Designing an antibody against a bacterial ferredoxin

The target is ferredoxin from Saccharopolyspora: MRVTIDVQKCVGAGQCVFAAGDVFDQDDADGTVRLLAGGHDAAVSAGHEEAVLEAARLCPSGAVTVTT

The starting binder is an antibody Fv: VH: QVQLQESGPGLVKPSETLSLTCTVSGGSSSFNKYPLGWIRQPPGKGLEWIGSIPYSRKTFYNPSLKSRVTISVDTSKNQFSLKMNSMTAADTAVYYCARGARVRRGGRRVTLLDLLAYWGQGTLVTVSS VL: QSALTQPPSVSGAPGQRVAISCTGSSANIGGGGYVHWYQQLPRTAPKLLIYGNTYRASGVPDRFSGSQSGTSASLVITGLQPEDEADYFCQSLDIISLANVFGTGTKVTVL

The site combines a nonpolar stretch around target Val11, Ala13 and Phe18, an acidic segment from Asp25 to Asp30, and a patch at Leu58 and Pro60. Binder residues are always marked heavy or light, and all others belong to the target. Numbering runs sequentially along each chain, without an antibody scheme.

No experiments stand behind these structures or binding outcomes; all are predictions. Each design is compared with the baseline, the best one so far.

Do arginine in place of heavy Tyr55, valine in place of heavy Thr111 and tyrosine in place of light Gly32 strengthen, weaken or preserve predicted binding?

Prediction: They weaken it. Heavy Tyr55 hydrogen-bonds to Gln26 and the Gly31 backbone and rests against Ala29. Arginine trades these contacts for bonds to the Asp27 and Asp28 backbones. Light Tyr32 leans on Gln15 but loses glycine's backbone bond to it, while heavy Val111 keeps the backbone bond to Gln26. No single edit can be blamed, and the start remains the baseline.

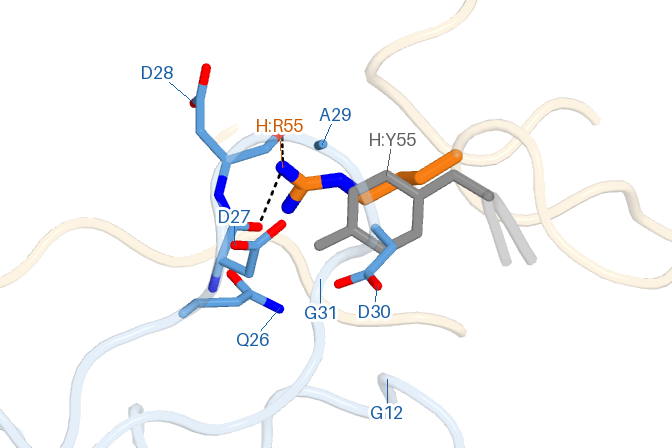
Arginine (orange) in place of heavy Tyr55 (gray), with target Gly12 and Gln26 through Gly31 in blue. Each close-up shows one of several predicted models, with close polar atoms joined by dashes; a bond that most other predictions lack is treated as absent in the text.

Would you expect arginine in place of heavy Tyr55, methionine in place of heavy Ser56 and proline in place of heavy Arg109 to help engage the target?

Prediction: Yes, they should help. Here heavy Arg55 keeps the Gln26 hydrogen bond and adds one to the Asp28 backbone, placing positive charge by the acidic segment. Heavy Met56 and heavy Pro109 have little or no target contact, like their predecessors. Proline may stiffen the third heavy loop, where heavy Val103 now meets Phe18 and heavy Arg105 moves its bond from the Phe18 backbone to that of Ala19. All three edits carry forward.

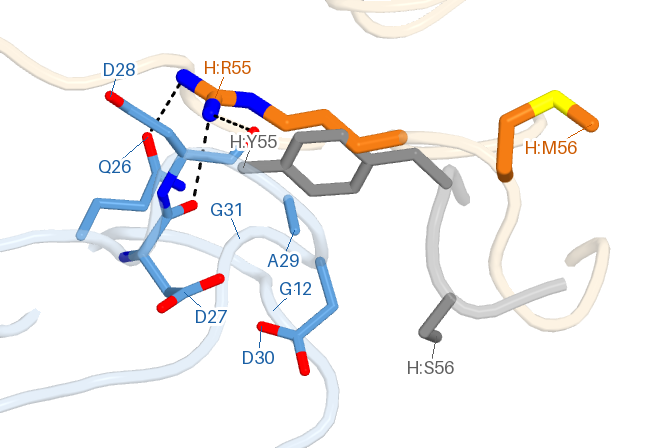
Arginine in place of heavy Tyr55 and methionine in place of heavy Ser56, with target Gln26 through Gly31.

Better, worse or tie: how does a design fare with valine in place of heavy Thr111, tyrosine in place of light Gly32 and phenylalanine in place of light Leu98?

Prediction: Much worse. Lacking threonine's hydroxyl, heavy Val111 holds Gln26 only through its backbone. Light Tyr32 gives up the Gln15 bond to lie against Arg57 and Leu58, and light Phe98 meets Val11 where leucine meets Pro60. The lost hydrogen bonds may go uncompensated in this combination.

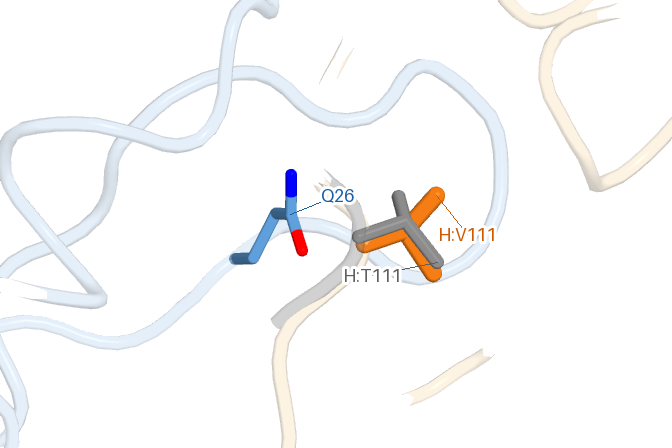
Valine in place of heavy Thr111, with target Gln26.

How does modelled binding change with aspartate in place of heavy Pro54, tyrosine in place of light Gly32, isoleucine in place of light Val35 and phenylalanine in place of light Leu98?

Prediction: It improves. Light Phe98 exchanges leucine's Pro60 contact for Val11 and Ala13, a suitable surface for a nonpolar ring. Light Tyr32 again loses the Gln15 bond, but now the backbone of light Tyr34 supplies one, and light Leu93 closes against Gln15 too. Heavy Asp54 only grazes Val11 and light Ile35 stays off the target, so any benefit from them is probably indirect. All four join the baseline, including two from the design that just lost.

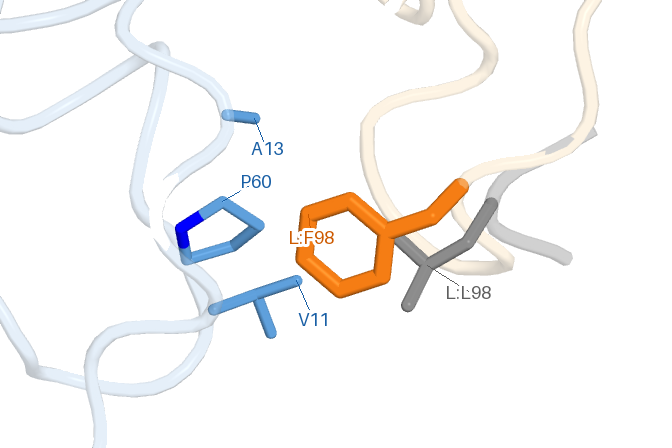
Phenylalanine in place of light Leu98, with target Val11, Ala13 and Pro60.

True or false: predicted affinity rises with lysine in place of each of heavy Arg55, light Tyr51 and light Leu93, plus isoleucine in place of heavy Leu113?

Prediction: False; it falls sharply. Heavy Lys55 keeps the charge but loses the Asp28 backbone bond. Light Lys51 abandons Phe18, and light Lys93 scarcely reaches Gln15. Heavy Ile113 holds Ala13 as before, so the lysines look like the likelier cause.

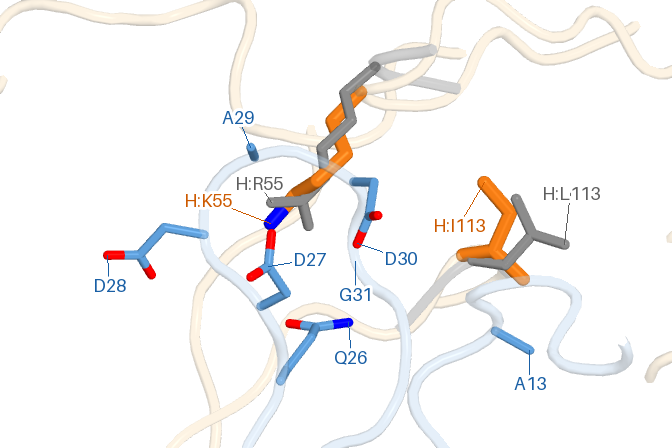
Lysine in place of heavy Arg55 and isoleucine in place of heavy Leu113, with target Ala13 and Gln26 through Gly31.

What is your estimate for leucine in place of heavy Arg105, glutamate in place of heavy Arg108, isoleucine in place of heavy Leu112 and lysine in place of light Ile95: stronger, weaker or unchanged binding?

Prediction: Far weaker. The complex cannot be modelled reliably, so only the old contacts offer clues. Heavy Arg108 forms a salt bridge with Asp25, which glutamate would probably repel. Heavy Arg105 and heavy Leu112 both cover Phe18, and light Ile95 sits on Leu58 and Pro60, an unpromising place for a charge.

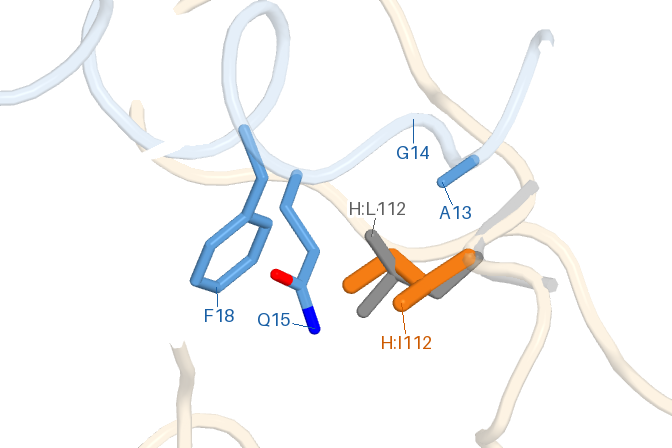
Isoleucine in place of heavy Leu112, with target Ala13, Gly14, Gln15 and Phe18.

Should engagement benefit from tryptophan in place of heavy Phe60, proline in place of heavy Leu112 and aspartate in place of both heavy Arg105 and light Gly33?

Prediction: No, it should suffer badly. The binder's placement is too uncertain to read new contacts. In the baseline, heavy Phe60 touches Val11 and heavy Leu112 spans Gly14, Gln15 and Phe18. Proline could distort the third heavy loop, and the aspartates may be unwelcome near an acidic target.

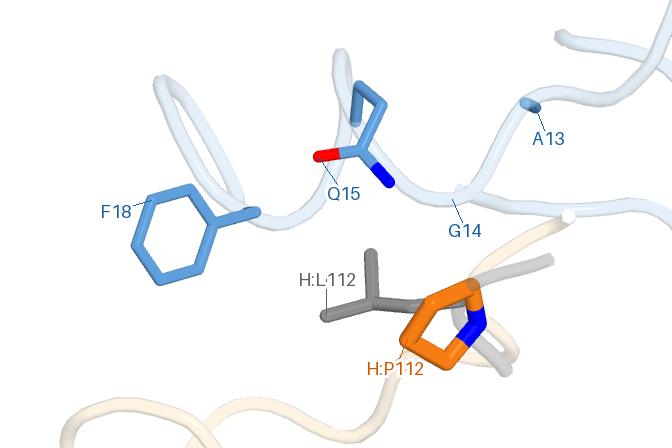
Proline in place of heavy Leu112, with target Ala13, Gly14, Gln15 and Phe18.

Which tag fits glutamate in place of heavy Arg102, tyrosine in place of heavy Gly107 and valine in place of heavy Thr111: better, worse or tie?

Prediction: Better. The edited positions do little to explain it. Heavy Glu102 loses a marginal contact with Asp28, heavy Tyr107 makes no lasting contact, and heavy Val111 keeps the backbone bond to Gln26. The loop may settle differently, since heavy Arg108 gains contact with Val17 and a bond to the Gly21 backbone. Threonine's side-chain bond to Gln26 is already absent in this baseline, perhaps making valine easier to accept. All three edits are kept.

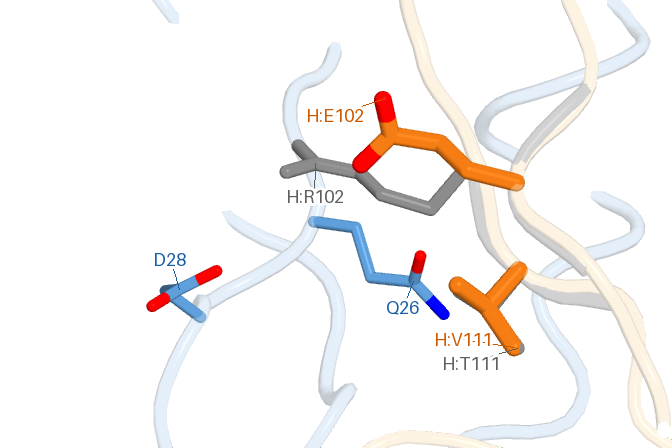
Valine in place of heavy Thr111 and glutamate in place of heavy Arg102, with target Gln26 and Asp28.

What happens to computed binding with leucine in place of heavy Val110, arginine in place of light Gly33 and proline in place of light Tyr34?

Prediction: It erodes severely. Light Pro34 touches Gln15 and Phe18 but lacks tyrosine's backbone bond to Gln15 and its reach to Ala19 and Leu58. Heavy Leu110 loses Gly14, and nearby heavy Arg108 lets go of Val17 and Gly21. Light Arg33 settles on Leu58, apparently too little to compensate.

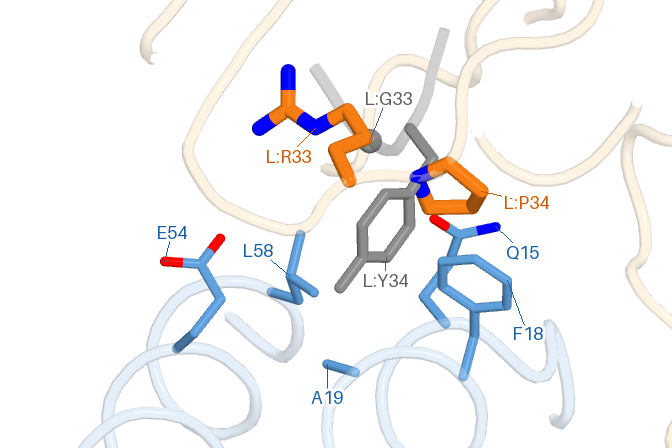
Proline in place of light Tyr34 and arginine in place of light Gly33, with target Gln15, Phe18, Ala19 and Leu58.

True or false: serine in place of heavy Arg108, leucine in place of heavy Val111 and valine in place of light Tyr34 boost expected affinity?

Prediction: False; it goes down. Heavy Ser108 bonds to the Gly21 and Phe24 backbones but cannot keep the Asp25 salt bridge. Light Val34 loses Ala19, Leu58 and the Gln15 bond. Heavy Leu111 still bonds to Gln26, as suits a contact made through the backbone.

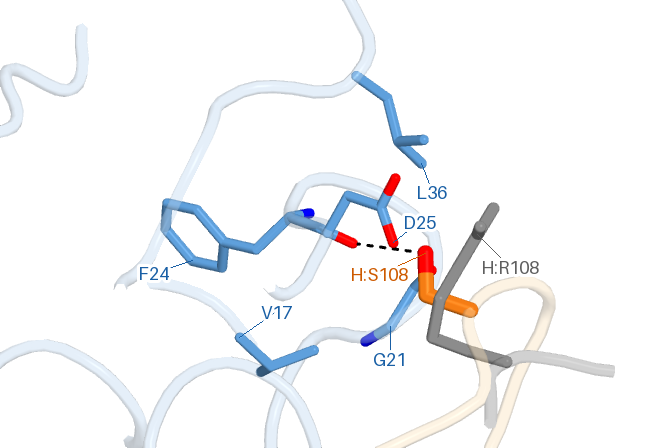
Serine in place of heavy Arg108, with target Val17, Gly21, Phe24, Asp25 and Leu36.

Is predicted binding strengthened, weakened or preserved by tyrosine in place of heavy Met56, lysine in place of heavy Arg108, leucine in place of heavy Val110 and methionine in place of light Tyr34?

Prediction: Greatly weakened. Heavy Lys108 retains the salt bridge but loses Val17, Gly21 and Leu36, suggesting that arginine offers more than charge. Light Met34 gives up the same contacts as valine, while heavy Leu110 keeps its partners. Heavy Tyr56 adds bonds to the Asp28 and Gly31 backbones without rescuing the design.

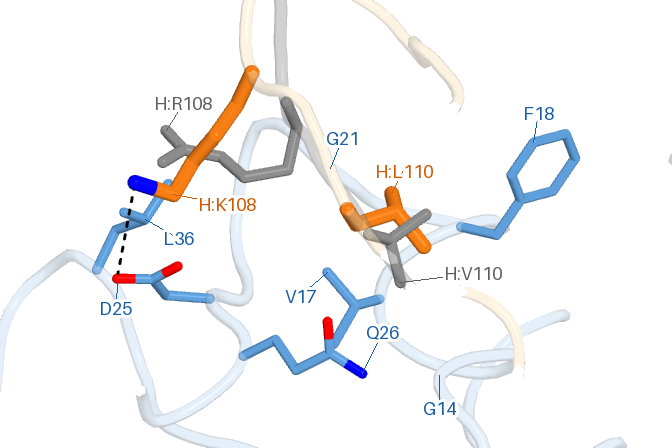
Lysine in place of heavy Arg108 and leucine in place of heavy Val110, with target Val17, Phe18, Gly21 and Asp25.

Would you expect tyrosine in place of heavy Phe60, arginine in place of light Gly33 and glutamate in place of light Ile95 to aid engagement?

Prediction: No, they should hinder it. Heavy Tyr60 only brushes Val11, where phenylalanine sits snugly, and light Arg33 again gains Leu58. Light Glu95 still lies on Leu58 and Pro60, but holding a carboxylate against nonpolar surface probably carries a cost.

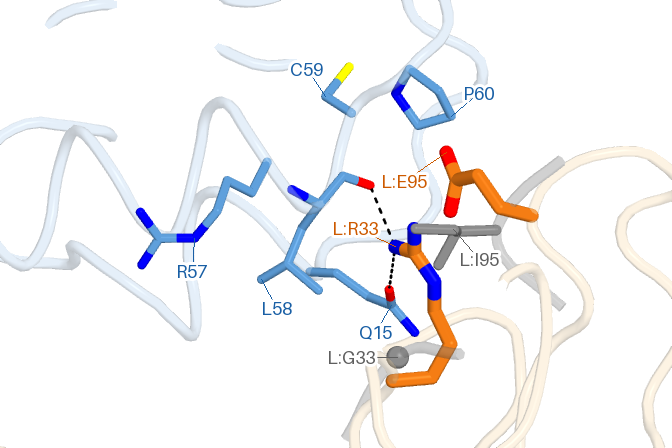
Glutamate in place of light Ile95 and arginine in place of light Gly33, with target Gln15 and Arg57 through Pro60.

Is a design with leucine in place of heavy Val103, aspartate in place of heavy Arg105 and phenylalanine in place of heavy Leu113 better, worse or tied?

Prediction: Worse. Heavy Asp105 loses both of arginine's roles, covering Phe18 and bonding to its backbone. Heavy Leu103 keeps Phe18 and heavy Phe113 keeps Ala13. Elsewhere, heavy Phe60 leaves Val11 and heavy Glu102 approaches Asp28, where like charges may repel.

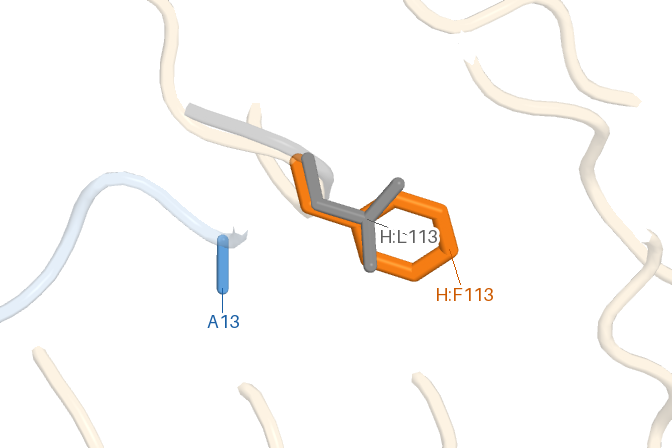
Phenylalanine in place of heavy Leu113, with target Ala13.

How do methionine in place of heavy Arg55, phenylalanine in place of light Tyr34 and valine in place of light Ile35 change modelled binding?

Prediction: They erode it substantially. Heavy Met55 keeps Asp30 but loses Gly31 and the Asp28 backbone bond, and the salt bridge from heavy Lys33 to Asp28 also goes. Light Phe34 retains Phe18 and Ala19 but loses Leu58 and the Gln15 bond. Light Val35, like isoleucine, stays off the target. The missing polar contacts are a plausible cause.

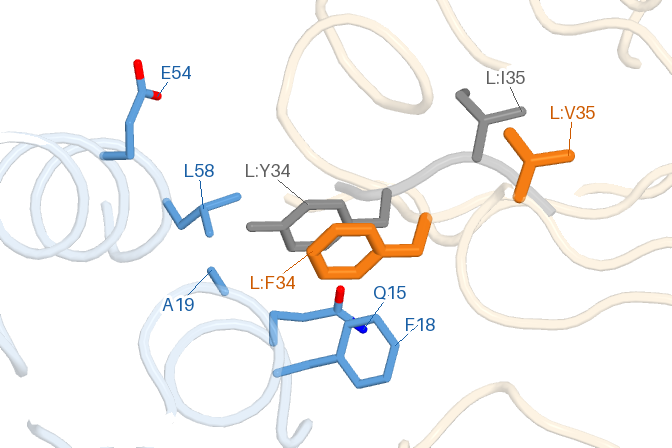
Phenylalanine in place of light Tyr34 and valine in place of light Ile35, with target Gln15, Phe18, Ala19 and Leu58.

True or false: predicted affinity rises with glutamine in place of heavy Arg55, aspartate in place of light Tyr32, threonine in place of light Ile95 and tyrosine in place of light Phe98?

Prediction: False; it drops steeply. Heavy Gln55 loses the Asp28 backbone bond and only skims the acidic segment. Light Thr95 loses Leu58 and light Tyr98 loses Ala13, consistent with those patches preferring nonpolar partners. Light Asp32, like tyrosine, hardly meets Arg57 and Leu58.

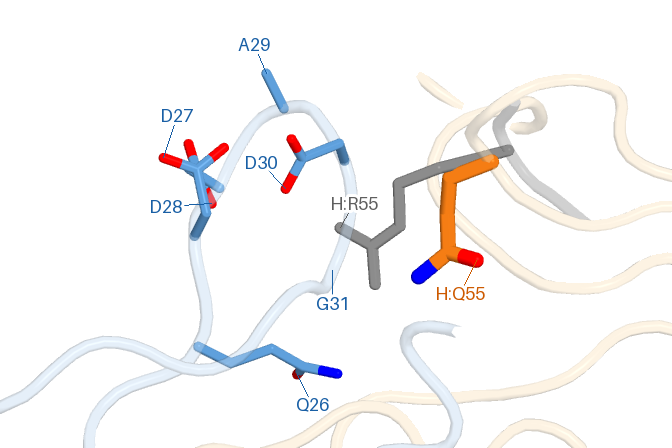
Glutamine in place of heavy Arg55, with target Gln26 through Gly31.

The best design carries heavy Asp54, Arg55, Met56, Glu102, Tyr107, Pro109 and Val111, with light Tyr32, Ile35 and Phe98. It is predicted to bind far better than the start, through a confidently modelled interface.

Its sequence is: VH: QVQLQESGPGLVKPSETLSLTCTVSGGSSSFNKYPLGWIRQPPGKGLEWIGSIDRMRKTFYNPSLKSRVTISVDTSKNQFSLKMNSMTAADTAVYYCARGAEVRRGYRPVVLLDLLAYWGQGTLVTVSS VL: QSALTQPPSVSGAPGQRVAISCTGSSANIGGYGYIHWYQQLPRTAPKLLIYGNTYRASGVPDRFSGSQSGTSASLVITGLQPEDEADYFCQSLDIISFANVFGTGTKVTVL

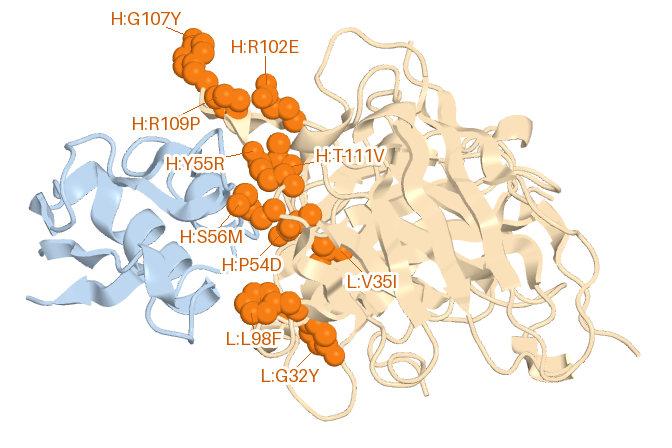
The whole final complex, with the target pale blue, the binder pale orange and side chains that differ from the start as orange spheres.

The predictions favor surrounding target Phe18 with aliphatic and aromatic side chains: heavy Val103, Val110 and Leu112, and light Tyr34, Tyr51 and Tyr55. They also favor nonpolar cover on either side, with heavy Phe60 and light Phe98 on Val11, and light Ile95 on Leu58 and Pro60. Backbone hydrogen bonds tie heavy Val111 to Gln26, heavy Leu113 to Ala13 and light Tyr34 to Gln15.

Along the acidic segment, they favor long, positive side chains: heavy Arg108 at Asp25, and heavy Lys33 and heavy Arg55 at Asp28. Arginine seems useful because it both packs and bonds to the target backbone, as heavy Arg105 does at Phe18.

Because edits always come in groups, each preference is an inference. With that caution, the predictions argue against replacing light Tyr34 or those arginines, even conservatively, against proline at heavy position 112, and against polar or charged side chains on the target's nonpolar patches.